Researcher: The target is a TF-B3 domain-containing protein from Eutrema salsugineum: MAQDQEHNQDEELNLELGLALYDPWVIKKTLYDSDVSQQGRLNLPRQDFEDFIIPEMAGDLVQNLGNGVKVKALVVDEEEHIVTFKRKSNGSYILCAGWSAIVKANNFQTNDLIGFCWVNSSDRFYLQRIN

The starting binder is a nanobody: QVQLQESGGGLVQPGGSLRLSCAASGSISSMLEIGWYRQAPGKQREQVATIISKGSIDYADSVKGRFTISRDNAKNTVYLQMNSLKPEDTAVYYCNAVFRLPGNALAESWGQGTQVTVSS

In silico complex, binder last:
Amino acid sequence: MAQDQEHNQDEELNLELGLALYDPWVIKKTLYDSDVSQQGRLNLPRQDFEDFIIPEMAGDLVQNLGNGVKVKALVVDEEEHIVTFKRKSNGSYILCAGWSAIVKANNFQTNDLIGFCWVNSSDRFYLQRIN
Amino acid sequence: QVQLQESGGGLVQPGGSLRLSCAASGSISSMLEIGWYRQAPGKQREQVATIISKGSIDYADSVKGRFTISRDNAKNTVYLQMNSLKPEDTAVYYCNAVFRLPGNALAESWGQGTQVTVSS
Repeated sequence: MAQDQEHNQDEELNLELGLALYDPWVIKKTLYDSDVSQQGRLNLPRQDFEDFIIPEMAGDLVQNLGNGVKVKALVVDEEEHIVTFKRKSNGSYILCAGWSAIVKANNFQTNDLIGFCWVNSSDRFYLQRIN
Repeated sequence: QVQLQESGGGLVQPGGSLRLSCAASGSISSMLEIGWYRQAPGKQREQVATIISKGSIDYADSVKGRFTISRDNAKNTVYLQMNSLKPEDTAVYYCNAVFRLPGNALAESWGQGTQVTVSS
């Protein structure tokens, strides 16, 4: 309850300034050792992706997630990468091919908090380290 | 709030050229992504050309070699130079930008669109 009040107060202040304000980081993922390992895979929170990402994706991309789809991923203020986004047979989601390059280029570490969103106009992920 | 205004559309013969402009009310150098999309009647909107913040440019395959996106930071304007126009380029062309707001927030802005018609 108190945490919701602080969040609501920030939104009201930004609206008073006349800015279009979004919290684009609808997904926040803390990186585990396995997410920054040489295996090159990022495990993604299933329910958050089902709730906030999948409904915004183009249907042809969603239809092919079982085999994996190449999508663009822009790390804010850094470079764009191509990654493979896949729904595994157990229903969980991963980023695989291309993820290790993002980790290396941005020096992502265990315990970093990464924000994610999907921008449907350009069919790409946006990412940012937010801790 | 960043507002985008397109101009430069019109009627042109096949093989002709047009230059579209997208004027932004805020600095385009702070934008994460800015570019052009188009929508023909009965079709889904498609990406034409975008510039991302590090200067990388992404073109749709159908326009590579014919269209060039550029920006003029002094004028807060992004351009789409369209050469060798074909009837299939007929569409409403939209400017779009994604930009960072304070507090790690993002916003997206669309222009109202400008009609391009390629016809003899």

With each chain numbered sequentially, where is the site?

Modeller: It spans the target's Leu19–Trp25 loop, a stretch from Lys72 through Val76 to the acidic Asp77–Glu80 loop, and the region around Ser121, Arg124 and Tyr126. All structures and binding effects here are computed, not measured.

Researcher: Binder Ile52, in CDR2, rests against target Glu80, while CDR3's Leu101 and Ala105 meet target Leu21. Would you expect p.Ile52Tyr/p.Leu101Tyr/p.Ala105Ile to loosen the hold?

Modeller: Yes, the predicted hold is far looser, with no reliable placement. Three enlarged side chains may crowd the interface. The starting design remains the parent sequence.

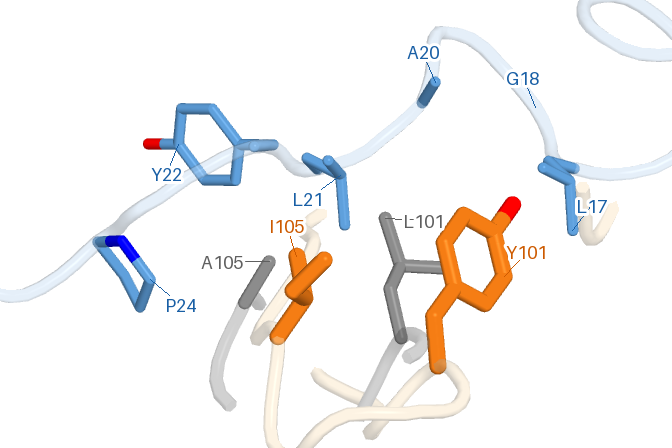
Binder p.Ala105Ile/p.Leu101Tyr near target Leu21 and Tyr22, with old side chains gray, new ones orange and target residues blue. Only one of the repeated predictions is pictured each time, with dashes for its possible hydrogen bonds; only those that persist from model to model count as bonds in the text.

Researcher: CDR1's Leu32 contacts target Val76 and Tyr126, and CDR3's Arg100 forms a salt bridge with target Asp77. Would p.Leu32Ile/p.Arg100Ile bind better or worse?

Modeller: Far worse, by prediction, and its position is uncertain. Isoleucine branches close to the backbone, which may fit poorly at either spot.

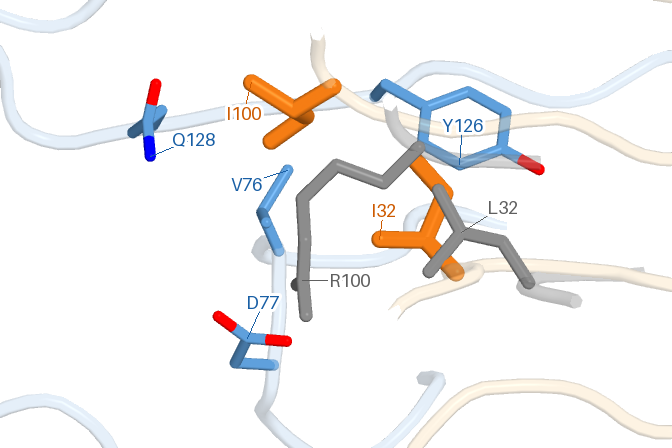
Binder p.Leu32Ile/p.Arg100Ile near target Val76, Asp77 and Tyr126.

Researcher: In CDR3, Ala107 grazes target Ala20 and Glu108 hydrogen-bonds to target Ser121. Is p.Ala107Phe/p.Glu108His likely to be harmful?

Modeller: Yes, it is predicted to weaken binding. Phe107 reaches target Leu19, while His108 keeps the hydrogen bond and meets target Val119. These contacts don't explain the decline.

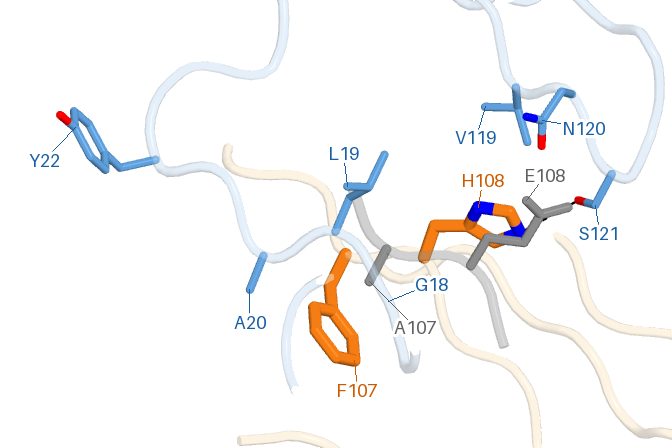
Binder p.Ala107Phe/p.Glu108His near target Leu19, Val119 and Ser121.

Researcher: Arg100 pairs with target Asp77, while neighbouring Pro102 has no lasting partner. Would p.Arg100Met/p.Pro102Phe loosen the hold?

Modeller: Yes, in the model it loosens. Met100 trades the salt bridge for target Val76, and Phe102 finds target Leu19. Those oily contacts may not repay losing both the charge pair and proline's rigidity.

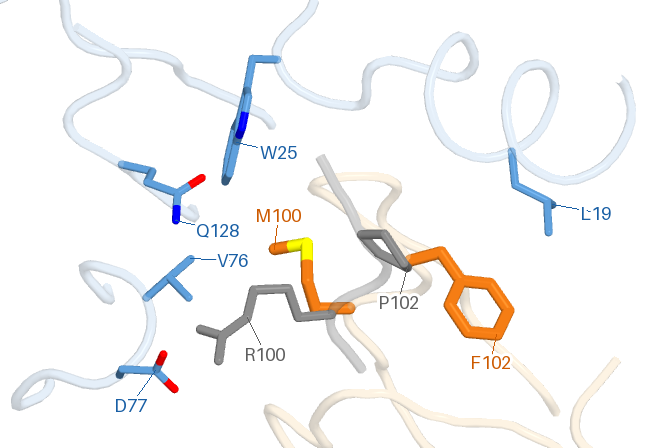
Binder p.Arg100Met/p.Pro102Phe near target Leu19, Val76 and Asp77.

Researcher: Binder Ile52, Val98 and Ala105 touch target Glu80, Tyr126 and Leu21, respectively. Would p.Ile52Thr/p.Val98Ile/p.Ala105Arg bind better or worse?

Modeller: Better, by prediction, so it becomes the parent sequence. The longer Ile98 reaches target Val119 as well as Tyr126, while Thr52 and Arg105 make only glancing contact. Binder Thr50 and Ser56 gain hydrogen bonds to target Arg124 and Glu80. Fuller packing and a better-seated CDR2 may both contribute.

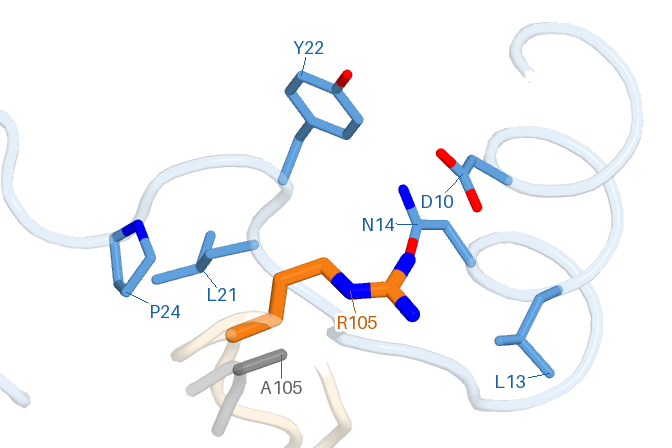
Binder p.Ala105Arg near target Asp10, Tyr22 and Pro24.

Researcher: Thr52 brushes target Leu74, Glu80 and Arg124. CDR3's Asn96 skims target Ser121, to which Glu108 hydrogen-bonds. Is p.Thr52Ala/p.Asn96Arg/p.Glu108His likely to hurt?

Modeller: Yes, the predicted harm is large, and no convincing complex emerges. A bulky arginine may crowd target Ser121, though His108 also appeared in an earlier setback.

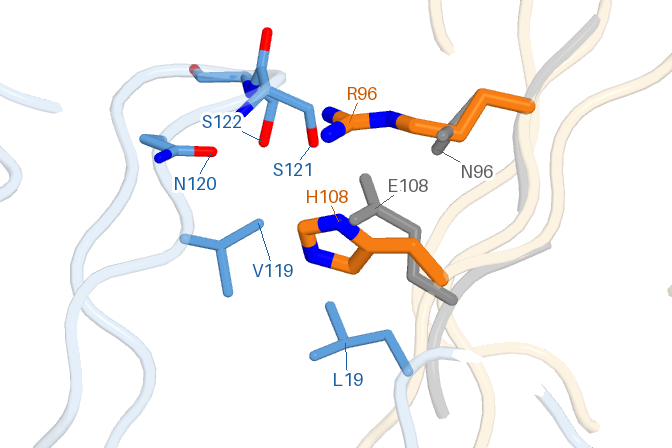
Binder p.Asn96Arg/p.Glu108His, overlaid on the earlier design's pose, near target Val119 and Ser121.

Researcher: Arg100 still pairs with target Asp77, and Leu101 now lacks a steady contact. Would p.Arg100Gln/p.Leu101Phe loosen the hold?

Modeller: No, the modelled hold tightens, and this is the new parent sequence. Gln100 lies against target Val76, and Phe101 nestles among target Leu17, Leu19 and Leu21. Binder Arg105 gains a salt bridge to target Asp10, and binder Leu106 a backbone hydrogen bond to target Tyr22. The ring plausibly anchors CDR3 on those leucines, and the Asp77 charge pair appears dispensable.

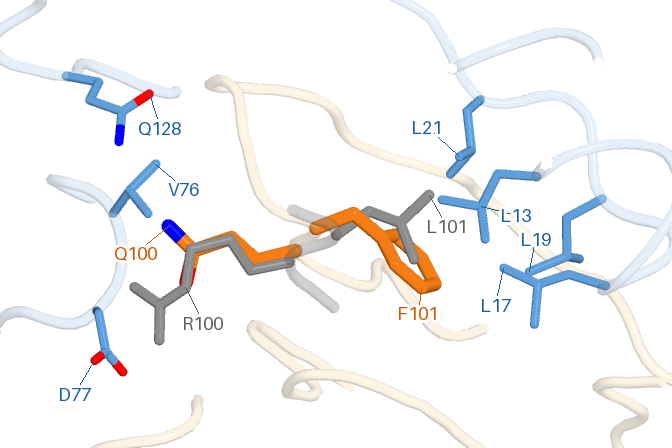
Binder p.Arg100Gln/p.Leu101Phe near target Leu17, Leu19, Leu21 and Val76.

Researcher: Leu32 touches target Val76 and Tyr126. Its neighbour Glu33 hydrogen-bonds to target Ser122 and Tyr126 and pairs with target Arg124, which CDR2's Thr50 also hydrogen-bonds. Would p.Leu32Ile/p.Glu33Tyr/p.Thr50Asn bind better or worse?

Modeller: Far worse, the prediction says, without a dependable pose. Tyrosine cannot replace glutamate's charge, so the polar network around target Arg124 probably suffers.

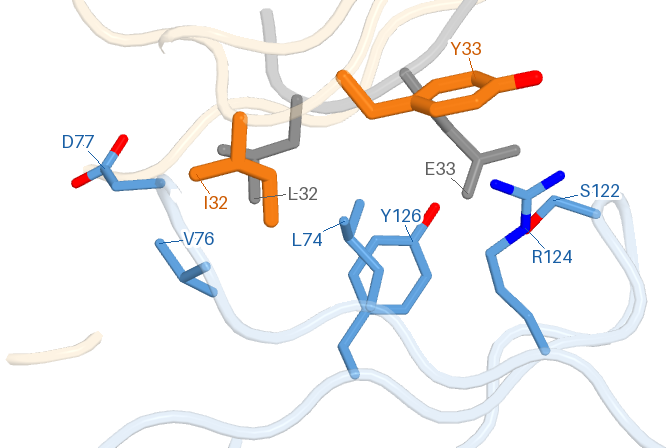
Binder p.Leu32Ile/p.Glu33Tyr near target Val76, Ser122, Arg124 and Tyr126.

Researcher: In CDR2, Ser53 grazes target Asp77 and Asp58 pairs with target Lys72. Arg105 lies along target Tyr22 and Asp23, bridging to Glu6 and Asp10. Is p.Ser53Asn/p.Asp58Tyr/p.Arg105Ser likely to be harmful?

Modeller: Yes, severely so in the model. Asn53 hydrogen-bonds to target Asp77 and Ser105 to target Tyr22's backbone, but Tyr58 scarcely reaches target Lys72. The new bonds probably cannot offset the lost salt bridges.

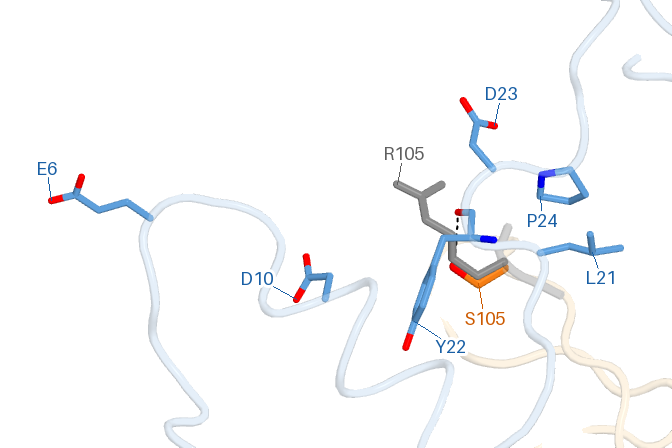
Binder p.Arg105Ser near target Glu6, Asp10, Tyr22 and Asp23.

Researcher: Leu32 sits against target Val76 and Tyr126, and Phe101 against the target's leucine patch. Would p.Leu32Ala/p.Phe101Thr loosen the hold?

Modeller: Yes, greatly, by prediction, leaving the binder's position unresolved. Both side chains shrink, and a small, polar threonine seems a poor cover for the leucines.

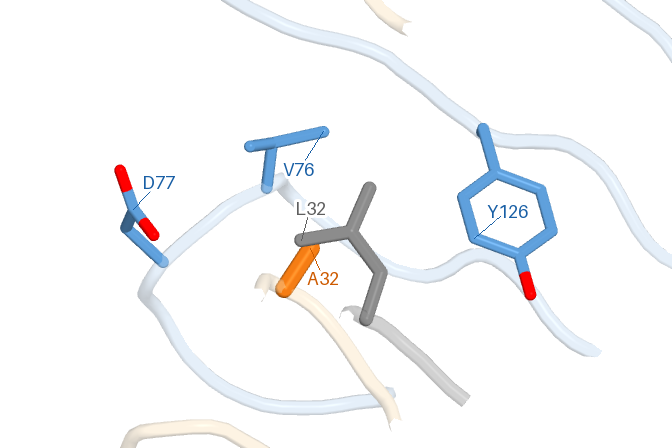
Binder p.Leu32Ala near target Val76, Asp77 and Tyr126.

Researcher: With Leu32 on that same target pair, and Arg105 bridging to target Glu6 and Asp10, would p.Leu32Tyr/p.Arg105Thr bind better or worse?

Modeller: It is predicted to be far worse, with no trustworthy arrangement. Tyrosine may be too large there, and threonine has neither arginine's reach nor its charge.

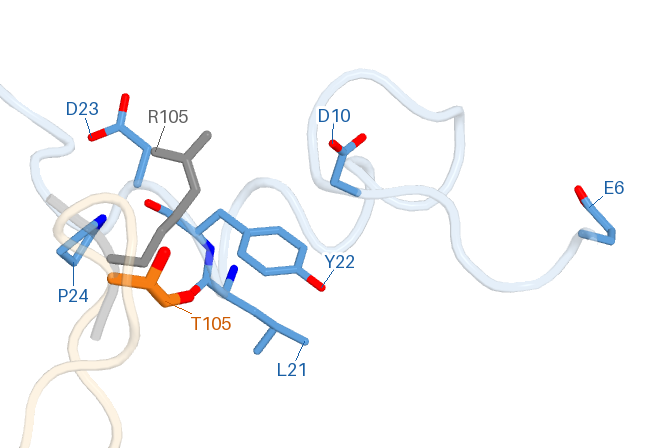
Binder p.Arg105Thr near target Glu6, Asp10 and Tyr22.

Researcher: Thr50 hydrogen-bonds to target Arg124, Gln100 touches target Val76, and CDR3's Gly103 has no regular partner. Is p.Thr50Ser/p.Gln100Val/p.Gly103Val likely to hurt?

Modeller: Yes, a large loss is predicted, and the docking is uncertain. Branched valines may restrict CDR3, especially where glycine allowed a tight turn, but no mutation is isolated.

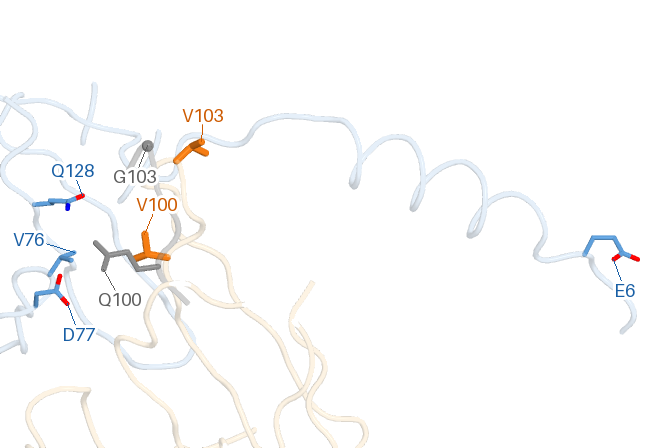
Binder p.Gln100Val/p.Gly103Val near target Val76, Asp77 and Gln128.

Researcher: Glu33 engages target Ser122, Arg124 and Tyr126, while Ile98 contacts target Val119 and Tyr126. Would p.Glu33Ile/p.Ile98Val loosen the hold?

Modeller: Yes, the computed hold is far looser. Ile33 meets target Leu74 and Tyr126 but cannot make glutamate's polar bonds, and Val98 loses target Val119. Since earlier parent sequences tolerated Val98, losing Glu33 is the likelier cause.

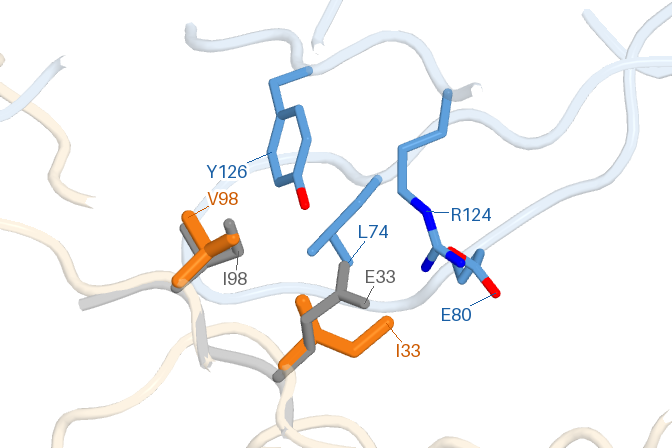
Binder p.Glu33Ile/p.Ile98Val near target Leu74, Arg124 and Tyr126, with the old binder overlaid on the new pose.

Researcher: Leu32 still touches target Val76 and Tyr126, whereas CDR1's Ile34 has no consistent contact. Would p.Leu32Val/p.Ile34Ser bind better or worse?

Modeller: Better, by prediction, making it the parent sequence. Val32 keeps only target Val76, and Ser34 finds no steady partner. Framework Tyr37 gains a hydrogen bond to target Ser121's backbone, and binder Ser56 settles against target Glu80. The smaller residues may help indirectly, by reseating the binder.

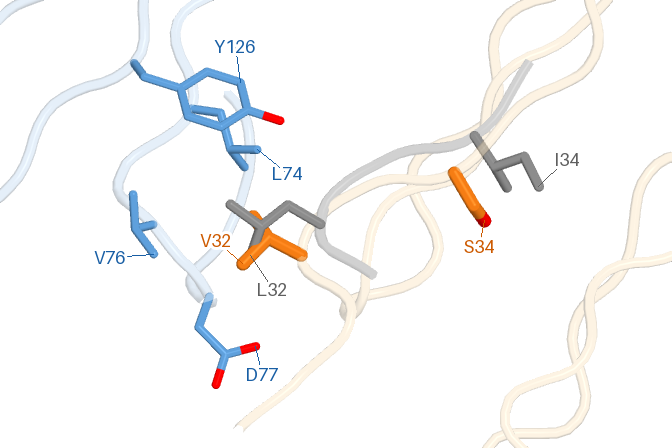
Binder p.Leu32Val/p.Ile34Ser near target Leu74, Val76 and Tyr126.

Researcher: CDR3's Asn104 and Leu106 make backbone hydrogen bonds to target Trp25 and Tyr22, respectively. Leu106 also contacts target Pro24 and Tyr126. Is p.Asn104Pro/p.Leu106Arg likely to be harmful?

Modeller: Yes, the expected harm is large, with no credible pose. Proline constrains the backbone and lacks an amide hydrogen, while arginine would put charge into an oily niche.

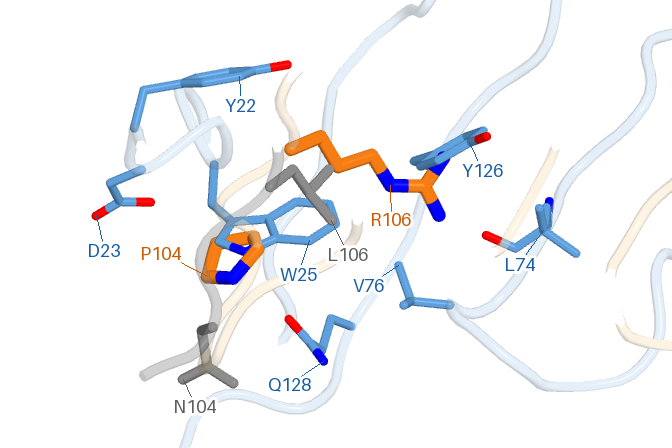
Binder p.Asn104Pro/p.Leu106Arg, overlaid on the earlier design's pose, near target Tyr22, Trp25 and Tyr126.

Researcher: Thr52 now rests on target Leu74, and Asp58 pairs with target Lys72. Would p.Thr52Asn/p.Asp58Gln loosen the hold?

Modeller: Yes, sharply, in the prediction. Asn52 shifts to target Asp77 and Glu78's backbone, and Gln58 gives up the salt bridge. Binder Glu33 and Tyr37 lose hydrogen bonds to target Ser122 and Ser121, suggesting that the binder slides toward the acidic loop at their expense.

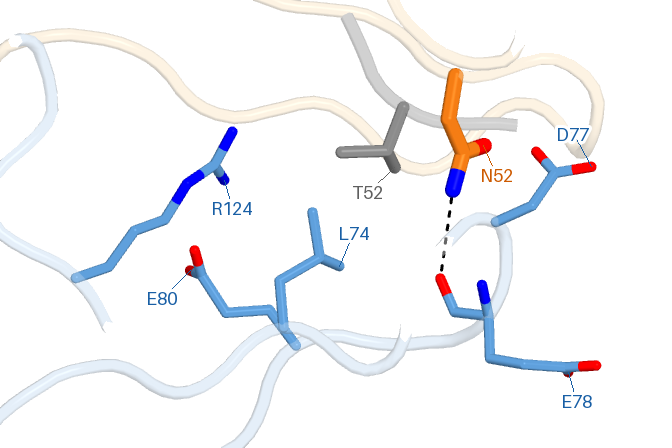
Binder p.Thr52Asn near target Leu74, Asp77 and Glu78.

Researcher: Val32 touches target Val76, and Arg105 now contacts just target Tyr22 and Asp23. Would p.Val32Ala/p.Arg105Lys bind better or worse?

Modeller: Neither; predicted binding is about the same, so the parent sequence stays. Ala32 only brushes its target neighbours, while Lys105 keeps arginine's contacts, probably because it is also long and positive. Alanine's tolerance here points to Thr101 in the earlier p.Leu32Ala/p.Phe101Thr loss, though the backgrounds differ.

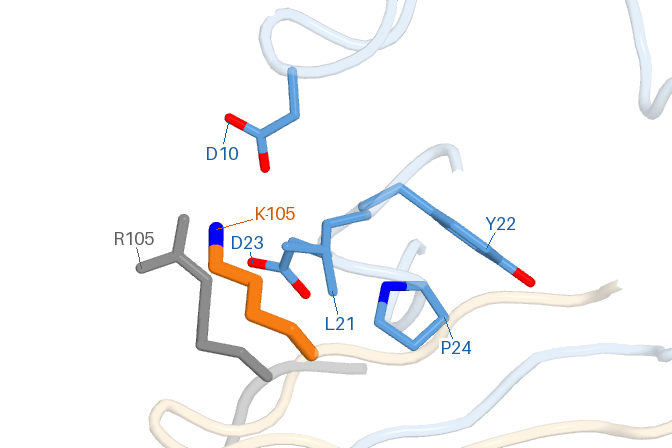
Binder p.Arg105Lys near target Tyr22 and Asp23.

Researcher: Which candidate is best overall?

Modeller: The one carrying p.Leu32Val/p.Ile34Ser/p.Ile52Thr/p.Val98Ile/p.Arg100Gln/p.Leu101Phe/p.Ala105Arg, predicted to bind far better than the start, with a confidently modelled interface: QVQLQESGGGLVQPGGSLRLSCAASGSISSMVESGWYRQAPGKQREQVATITSKGSIDYADSVKGRFTISRDNAKNTVYLQMNSLKPEDTAVYYCNAIFQFPGNRLAESWGQGTQVTVSS

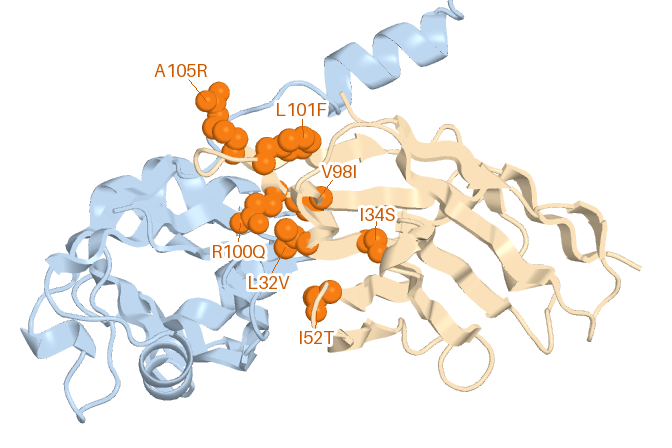
The final complex, with the target pale blue, the binder pale orange and side chains that differ from the start as orange spheres.

Researcher: What does this target want from a binder?

Modeller: The predictions favor acidic binder residues opposite its positive charges: Glu33 at target Arg124, supported by Thr50, and Asp58 at target Lys72. Binder Tyr37 and Glu108 supply hydrogen bonds to target Ser121.

In CDR3 they favor hydrophobic Ile98 against target Val119 and Tyr126, Phe101 on Leu21, and Leu106 among Tyr22, Pro24 and Tyr126. Glutamine suits binder position 100, and a long, positive side chain suits 105. Compact residues fit at 32 and 52, with valine and threonine in the best design.

They disfavor removing those acids, shrinking binder positions 101 or 105, adding bulk at 32 or 52, and disturbing the backbone bonds from binder 104 and 106. Because the mutations came in groups, each single-position preference remains an inference.